Student: The target is the bacterial nitrate/nitrite response regulator NarL: MATRPGSIDELTPREMDVLRLLGQGLPNRQIAARLDINERTVKYHVSAILAKLEASNRTEAIMRAIERGLITLEG

The starting binder is a nanobody: EVQLVESGGGLVQAGESLRLSCAASGSLSNIKFTGWYRQPPGKQREGVAAILNNGLPVYAESVKGRFAISKANAKNTVYLQMNSLRPEDTAVYYCKVVDINGAYWGQGTQVTVSS

Folding the sequences together gives this model.
């Protein structure tokens, strides 16, 4: 049974793009420029990411994403 | 066995500074991040700051510009410099390290900021 499977369990491809850029330390304005979208759209993606990762802020979201293997910081 | 020990907490007046330390003992492999969380009285634990394995610091908006995280790799120690402290920063502060093998938590250190 997939209670809230599509709303919480998976990030969309665009949300994944945003999450990776969050992990690089980019502010919303730079994320918007990099993805060629407006800053308001980035804010909506960040809000969705926070909800799906059950994080209270972007720092916690980045930590949870790395811990869960959703992003890596290979450099 | 990995253990994390936080230190540097205490009672301070608003506007003062504290420096927290998180020292790791034991063997950590390929650290992904070291982070600080806090739990204010009667509230849920929240993320504060982290230093990622590429050296990038990240901060919660509420502490950005006042707190600074740094890492001394040779000592397996991460520091959280907390400046311009406010009563709302009062919390138990926890260190967390995530490496290839899992997640490790410290026991916490109390920070109390009085006006």
């Amino acid at each position: 049974m997939a209670t809230r499977p599509g709303s919480i369990d998976e990030l969309t491809p665009r949300e994944m793009d945003v999450l990776r850029l969050l992990g690089q330390g980019l502010p919303n304005r730079q994320i918007a420029a990099r993805l060629d979208i407006n800053e308001r759209t980035v804010k909506y993606h960040v809000s969705a990411i926070l909800a799906k990762l059950e994080a209270s802020n972007r720092t916690e979201a980045i930590m949870r994403a790395i811990e869960r293997g959703l992003i890596t910081l290979e450099g | 066995e990995v253990q994390l020990v936080e230190s540097g907490g205490g009672l301070v007046q608003a506007g003062e500074s504290l420096r927290l330390s998180c020292a790791a003992s034991g063997s950590l492999s390929n650290i992904k991040f070291t982070g600080w969380y806090r739990q204010p009285p009667g509230k849920q634990r929240e993320g504060v700051a982290a230093i990622l394995n590429n050296g990038l610091p990240v901060y919660a908006e509420s502490v950005k510009g006042r707190f600074a995280i740094s890492k001394a790799n040779a000592k397996n120690t991460v520091y959280l410099q907390m400046n311009s402290l406010r009563p709302e920063d009062t919390a138990v502060y926890y260190c967390k390290v995530v490496d290839i093998n899992g997640a490790y938590w410290g026991q916490g250190t109390q920070v109390t900021v009085s006006s």

Where do they meet?

Tutor: On a mostly helical patch of NarL, where Ile62, Met63, Ile66 and the loop residue Leu73 offer hydrophobic surface, flanked by Gln24, Gly25, Asn57, Thr59, Glu60 and Glu67. Every structure and outcome here is a computed prediction, with no assay behind it. Numbering runs sequentially along each chain, without an antibody scheme.

The binder's CDR1 and CDR2 cover the hydrophobic part, and CDR3 reaches target Glu67. In the framework, Tyr37 rests on target Glu60 and Met63, while backbone hydrogen bonds link Gly47 to target Asn57 and Glu60, and Ala60 to target Thr59. Every mutation is in the binder, and each design is compared with the template, the best design so far.

Student: What happens with Val58 to Ala and Tyr59 to Val in CDR2, plus Val98 to Gly in CDR3?

Tutor: The modelled interface deteriorates sharply. In the template, Val58 lies against target Thr59 and Ile62, Tyr59 makes a backbone hydrogen bond to Thr59, and Val98 touches Glu67. All three side chains shrink, which plausibly removes packing, but the variant has no reliable pose to confirm that.

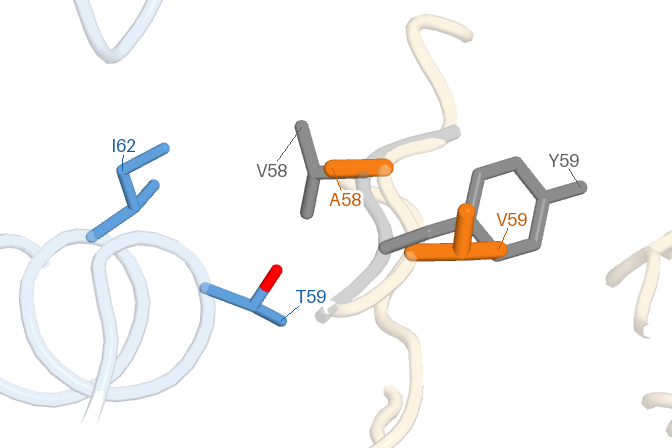
Val58 to Ala and Tyr59 to Val laid onto the template's pose near target Thr59 and Ile62, with old side chains gray, new ones orange and target residues blue. Each close-up shows one of several predicted models, with close polar atoms joined by dashes; the text follows the consensus of the predictions, so the two can differ.

Student: And Ala50 to Val, Leu52 to Trp and Val58 to Thr, all in CDR2?

Tutor: The predicted effect is strongly negative. Ala50 sits against target Met63, and Leu52 against Ile62, Ile66 and Leu73. Larger residues may crowd those places, while Thr58 brings a hydroxyl to a largely nonpolar contact. With the placement now uncertain, these remain guesses.

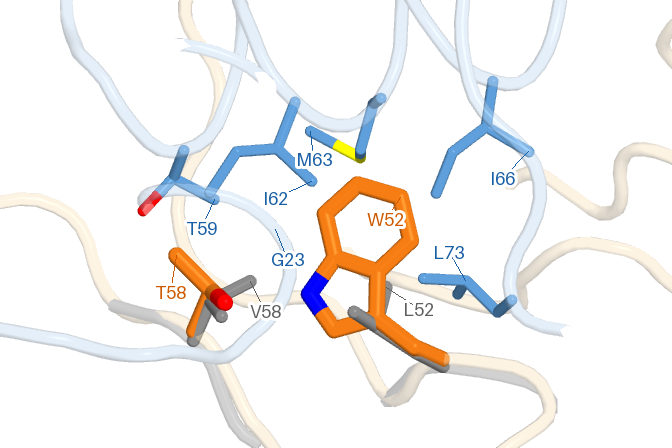
Leu52 to Trp and Val58 to Thr laid onto the template's pose, with target Thr59, Ile62, Met63, Ile66 and Leu73.

Student: How about Lys32 to Ala and Phe33 to Thr in CDR1, with Leu56 to Tyr in CDR2?

Tutor: The modelled interface deteriorates badly. Lys32 and Phe33 both lean on target Ile66, Phe33 also covers Met63, and Leu56 meets Gln24 and Gly25. Shortening both CDR1 residues probably uncovers hydrophobic surface, though the bulkier Tyr56 could also contribute. No dependable pose emerges.

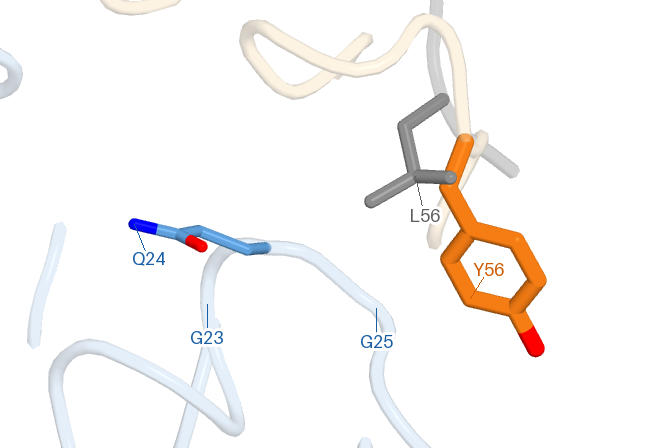
Leu56 to Tyr beside target Gly23, Gln24 and Gly25.

Student: What about Asn53 to Ser, Tyr59 to Phe and Val98 to Ser?

Tutor: The predicted effect is large and negative. Asn53 touches target Leu73, and Tyr59 bonds to target Thr59 through the backbone, which Phe could also do. Ser98 offers less packing surface beside Glu67 than valine does, but the variant cannot be placed with confidence and the cause stays open.

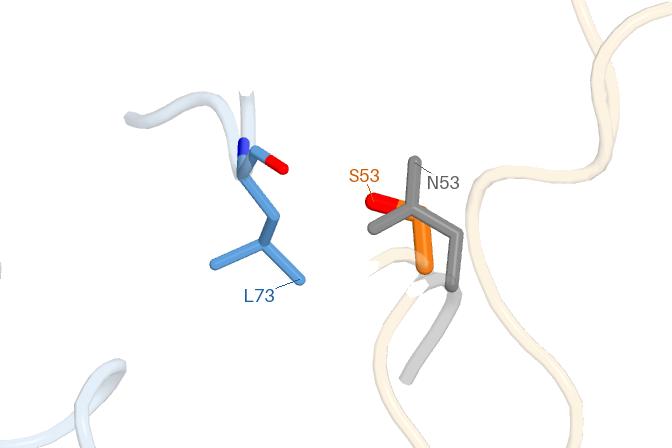
Asn53 to Ser laid onto the template's pose near target Leu73.

Student: Suppose we take Leu52 to Arg, Asn53 to Ile and, in CDR3, Lys96 to Arg?

Tutor: The modelled interface deteriorates severely. Arg52 puts a charge where leucine meets target Ile62, Ile66 and Leu73, a likely mismatch. Ile53 changes the neighbouring Leu73 contact, and Arg96 keeps the charge that pairs Lys96 with Glu67 but alters its shape. The pose is too uncertain to tell which contacts survive.

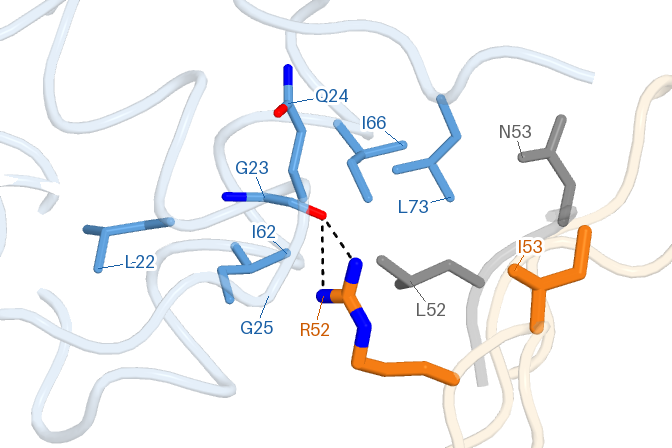
Leu52 to Arg and Asn53 to Ile, with target Gly23, Gln24, Ile62, Ile66 and Leu73.

Student: What do Asn53 to Asp, Asn54 to Phe and Leu56 to Val do?

Tutor: Their predicted effect is heavily negative. Asn53 rests on target Leu73, Asn54 just grazes it, and Leu56 reaches Gln24 and Gly25. A charge beside leucine, an added ring or a shorter reach could each cost something, and there is no settled pose to distinguish them.

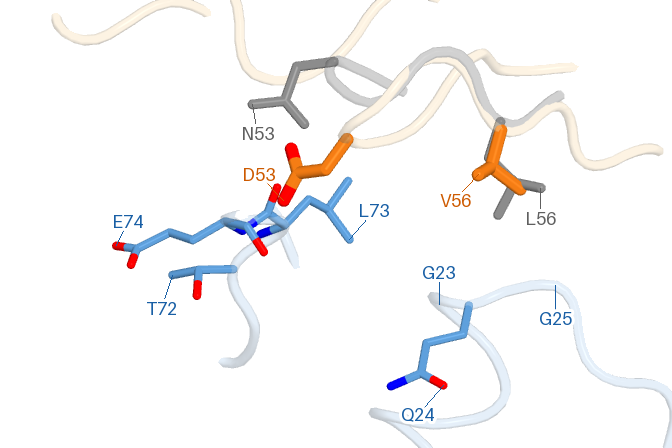
Leu56 to Val and Asn53 to Asp laid onto the template's pose near target Gln24, Gly25, Leu73 and Glu74.

Student: And Phe33 to Tyr and Gly35 to Pro in CDR1, with Val58 to Ile?

Tutor: The modelled interface deteriorates markedly. Tyr33 adds a hydroxyl to the ring covering target Met63 and Ile66, and Ile58 adds bulk by Thr59 and Ile62. Gly35 only brushes Met63, but proline could distort the strand there. The binder's position becomes unreliable, so none can be singled out.

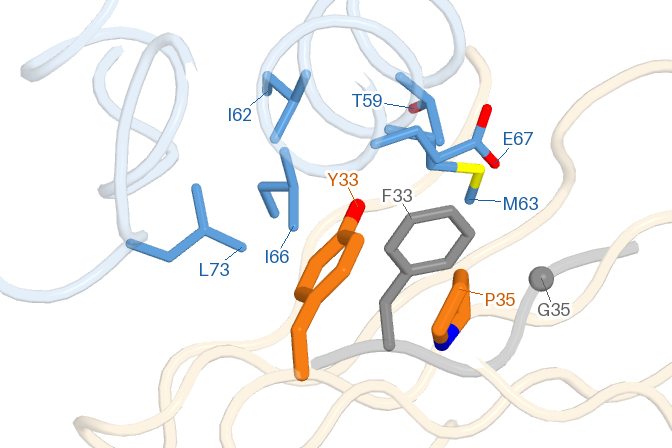
Phe33 to Tyr and Gly35 to Pro, with target Ile62, Met63, Ile66 and Glu67.

Student: How does a design with Ala50 to Pro, Tyr59 to Asp and Val98 to Thr fare?

Tutor: The predicted effect is steeply negative. Proline may strain the backbone where Ala50 meets target Met63. Asp59 swaps a ring for a charge at the backbone bond to target Thr59, and Thr98 makes the Glu67 contact more polar. No trustworthy pose supports these inferences, and the starting sequence remains the template.

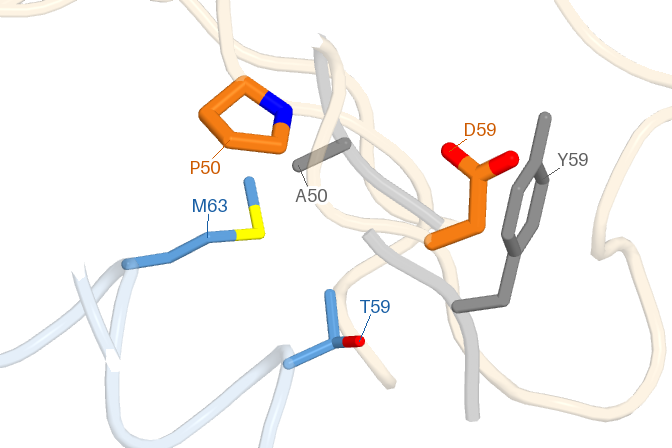
Tyr59 to Asp and Ala50 to Pro near target Thr59 and Met63.

Student: What about Val98 to Phe?

Tutor: The modelled interface improves. Valine touches only target Glu67, whereas the phenyl ring also reaches Ile66. Binder Phe33 gains a contact with Glu67, while Leu52 loses its contact with Ile66. The ring probably covers this side of the helix more fully, which fits the poor showing of designs containing the smaller Gly, Ser or Thr here. This design becomes the template.

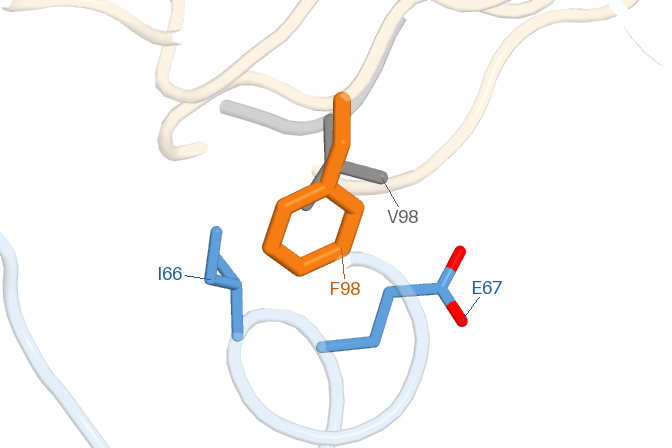
Val98 to Phe beside target Ile66 and Glu67.

Student: From there, what of Phe33 to Trp, Asn53 to Leu and Leu56 to Gly?

Tutor: The predicted effect is strongly negative. Phe33 now lies across target Met63, Ile66 and Glu67, where tryptophan may not fit. Gly56 has no side chain to meet Gln24, and Leu53 alters the Leu73 contact. The variant finds no convincing pose, so the responsibility cannot be divided.

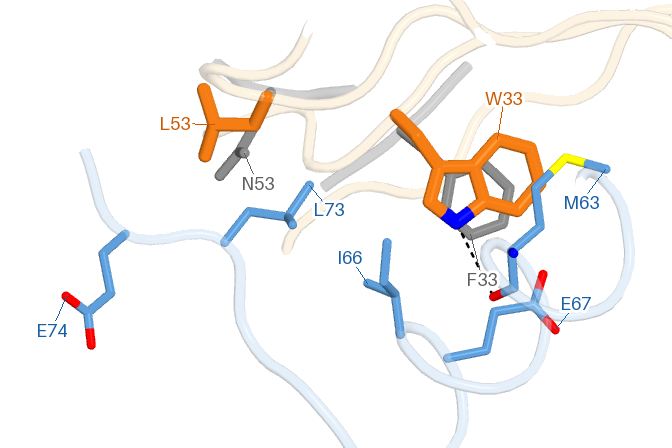
Phe33 to Trp and Asn53 to Leu, with target Met63, Ile66, Glu67 and Leu73.

Student: And Ile31 to Val in CDR1?

Tutor: The modelled interface is essentially unchanged. Neither residue makes a lasting contact with NarL, so losing a methyl group presumably matters little. The template keeps Ile31.

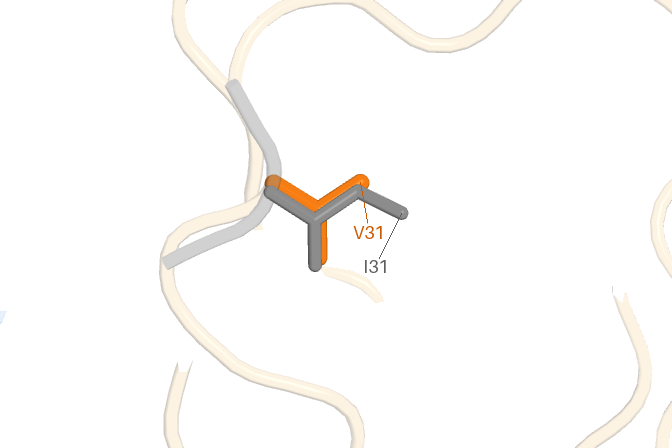
Ile31 to Val, with no target residue close enough to be drawn.

Student: What does Phe33 to Asn do?

Tutor: The modelled interface deteriorates sharply, and this time a single mutation is responsible. A small polar amide replaces the ring over target Met63, Ile66 and Glu67, and the binder no longer has a well-defined placement. Since designs containing Thr, Tyr or Trp here also do poorly, I infer that both the shape and the nonpolar character of phenylalanine matter.

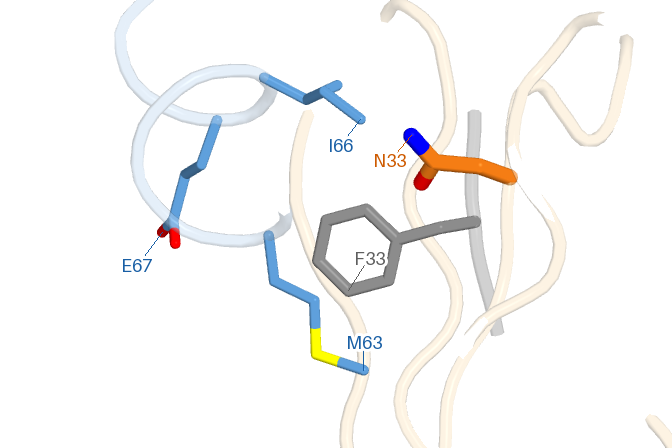
Phe33 to Asn beside target Met63, Ile66 and Glu67.

Student: How about Pro57 to Arg in CDR2?

Tutor: The predicted effect is about neutral. Neither proline nor arginine engages the target consistently. The neighbouring Val58 loses its contact with target Ile62, without an evident cost overall. Pro57 stays.

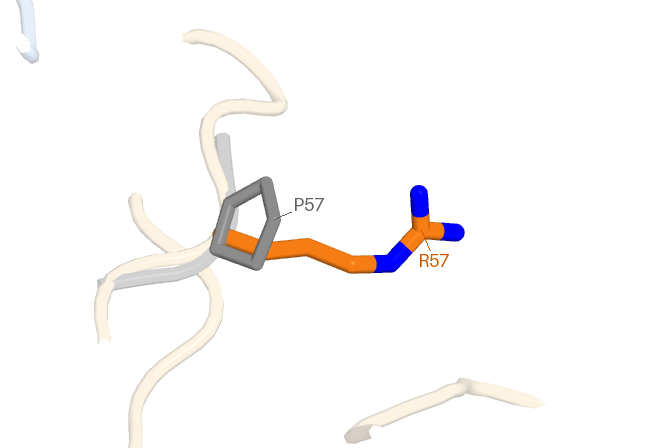
Pro57 to Arg, with no target residue near enough to be shown.

Student: What about Asn53 to Ser, Val58 to Leu and, in CDR3, Ala103 to Ser?

Tutor: The modelled interface improves. In the current template Val58 touches only target Ile62, while the longer leucine reaches both Thr59 and Ile62. Ala103 only skims Glu67, whereas Ser103 hydrogen bonds to it, as suits a hydroxyl beside a carboxylate. Meanwhile Ser53 has less contact with Leu73 than asparagine does, and binder Leu52 loses Ile62. Leu58 and Ser103 are plausible contributors, but neither is tested alone. All three mutations enter the template.

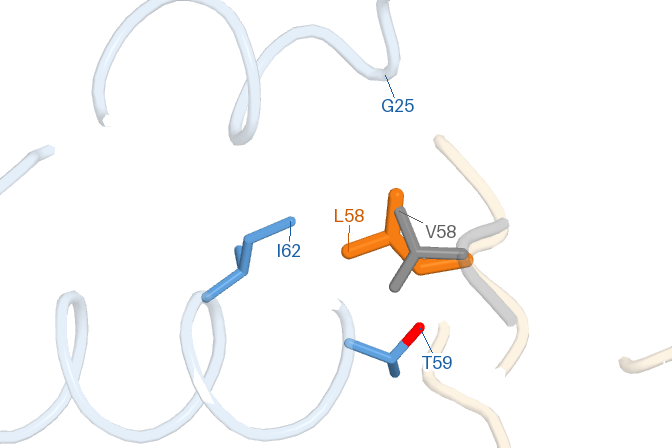
Val58 to Leu, with target Gly25, Thr59 and Ile62.

Student: And Phe33 to Gln, Ser53 to Val and Phe98 to Tyr?

Tutor: The predicted effect is severely negative. Gln33 replaces the ring on target Met63, Ile66 and Glu67 with an amide, as Asn does, which may be enough to explain it. Tyr98 adds a hydroxyl near Ile66 and Glu67, and Val53 changes a marginal Leu73 contact, but the pose is too doubtful to judge either.

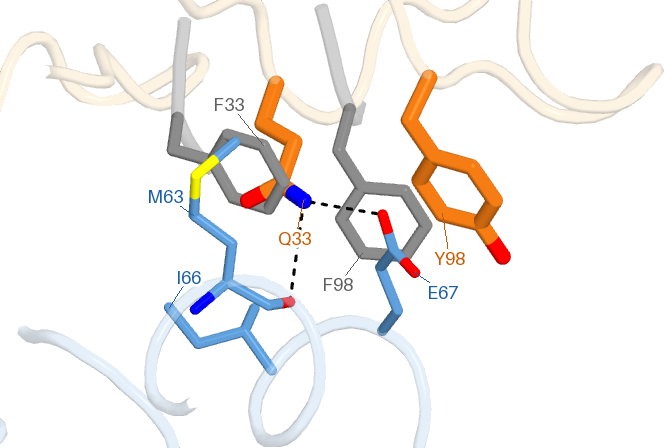
Phe33 to Gln and Phe98 to Tyr beside target Met63, Ile66 and Glu67.

Student: What happens with Ile100 to Thr in CDR3?

Tutor: The modelled interface stays much the same. Neither side chain holds a contact with the target, which probably explains why added polarity makes little difference. Ile100 is retained.

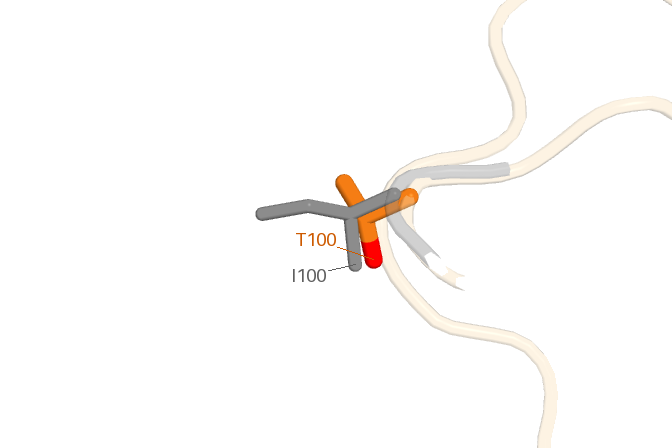
Ile100 to Thr, with no target residue within drawing range.

Student: Which design is best overall?

Tutor: The one combining Val98 to Phe with Asn53 to Ser, Val58 to Leu and Ala103 to Ser. Its modelled interface improves greatly on the start, although the prediction is only moderately confident. Its sequence is: EVQLVESGGGLVQAGESLRLSCAASGSLSNIKFTGWYRQPPGKQREGVAAILSNGLPLYAESVKGRFAISKANAKNTVYLQMNSLRPEDTAVYYCKVFDINGSYWGQGTQVTVSS

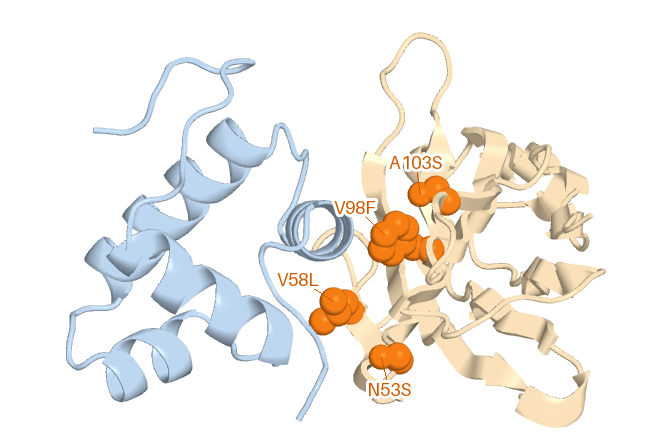
The whole final complex, with the target pale blue, the binder pale orange and the side chains that differ from the start as orange spheres.

Student: So what does this target want from a binder?

Tutor: The predictions favor nonpolar cover over its helix. The firmest evidence is for binder Phe33 on target Met63, Ile66 and Glu67, and Phe98 on Ile66 and Glu67. The best design also has a small Ala50 against target Met63, and leucines at 52, 56 and 58 against Leu73, Gln24 and the Thr59 and Ile62 pair, respectively.

Polar contacts border this core. Target Glu67 takes a salt bridge from binder Lys96 and a hydrogen bond from Ser103. Backbone bonds join binder Gly47 to target Asn57 and Glu60, and binder Tyr59 and Ala60 to target Thr59, while binder Tyr37 rests on Glu60 and Met63.

Above all, the predictions argue against a small polar residue at binder position 33. More tentatively, since these mutations appear only in combinations, they disfavor shrinking 58 or 98, adding charge or bulk at 52, and placing proline at 35 or 50. The substitutions at 31, 57 and 100, which make no lasting contact with the target, offer no predicted gain.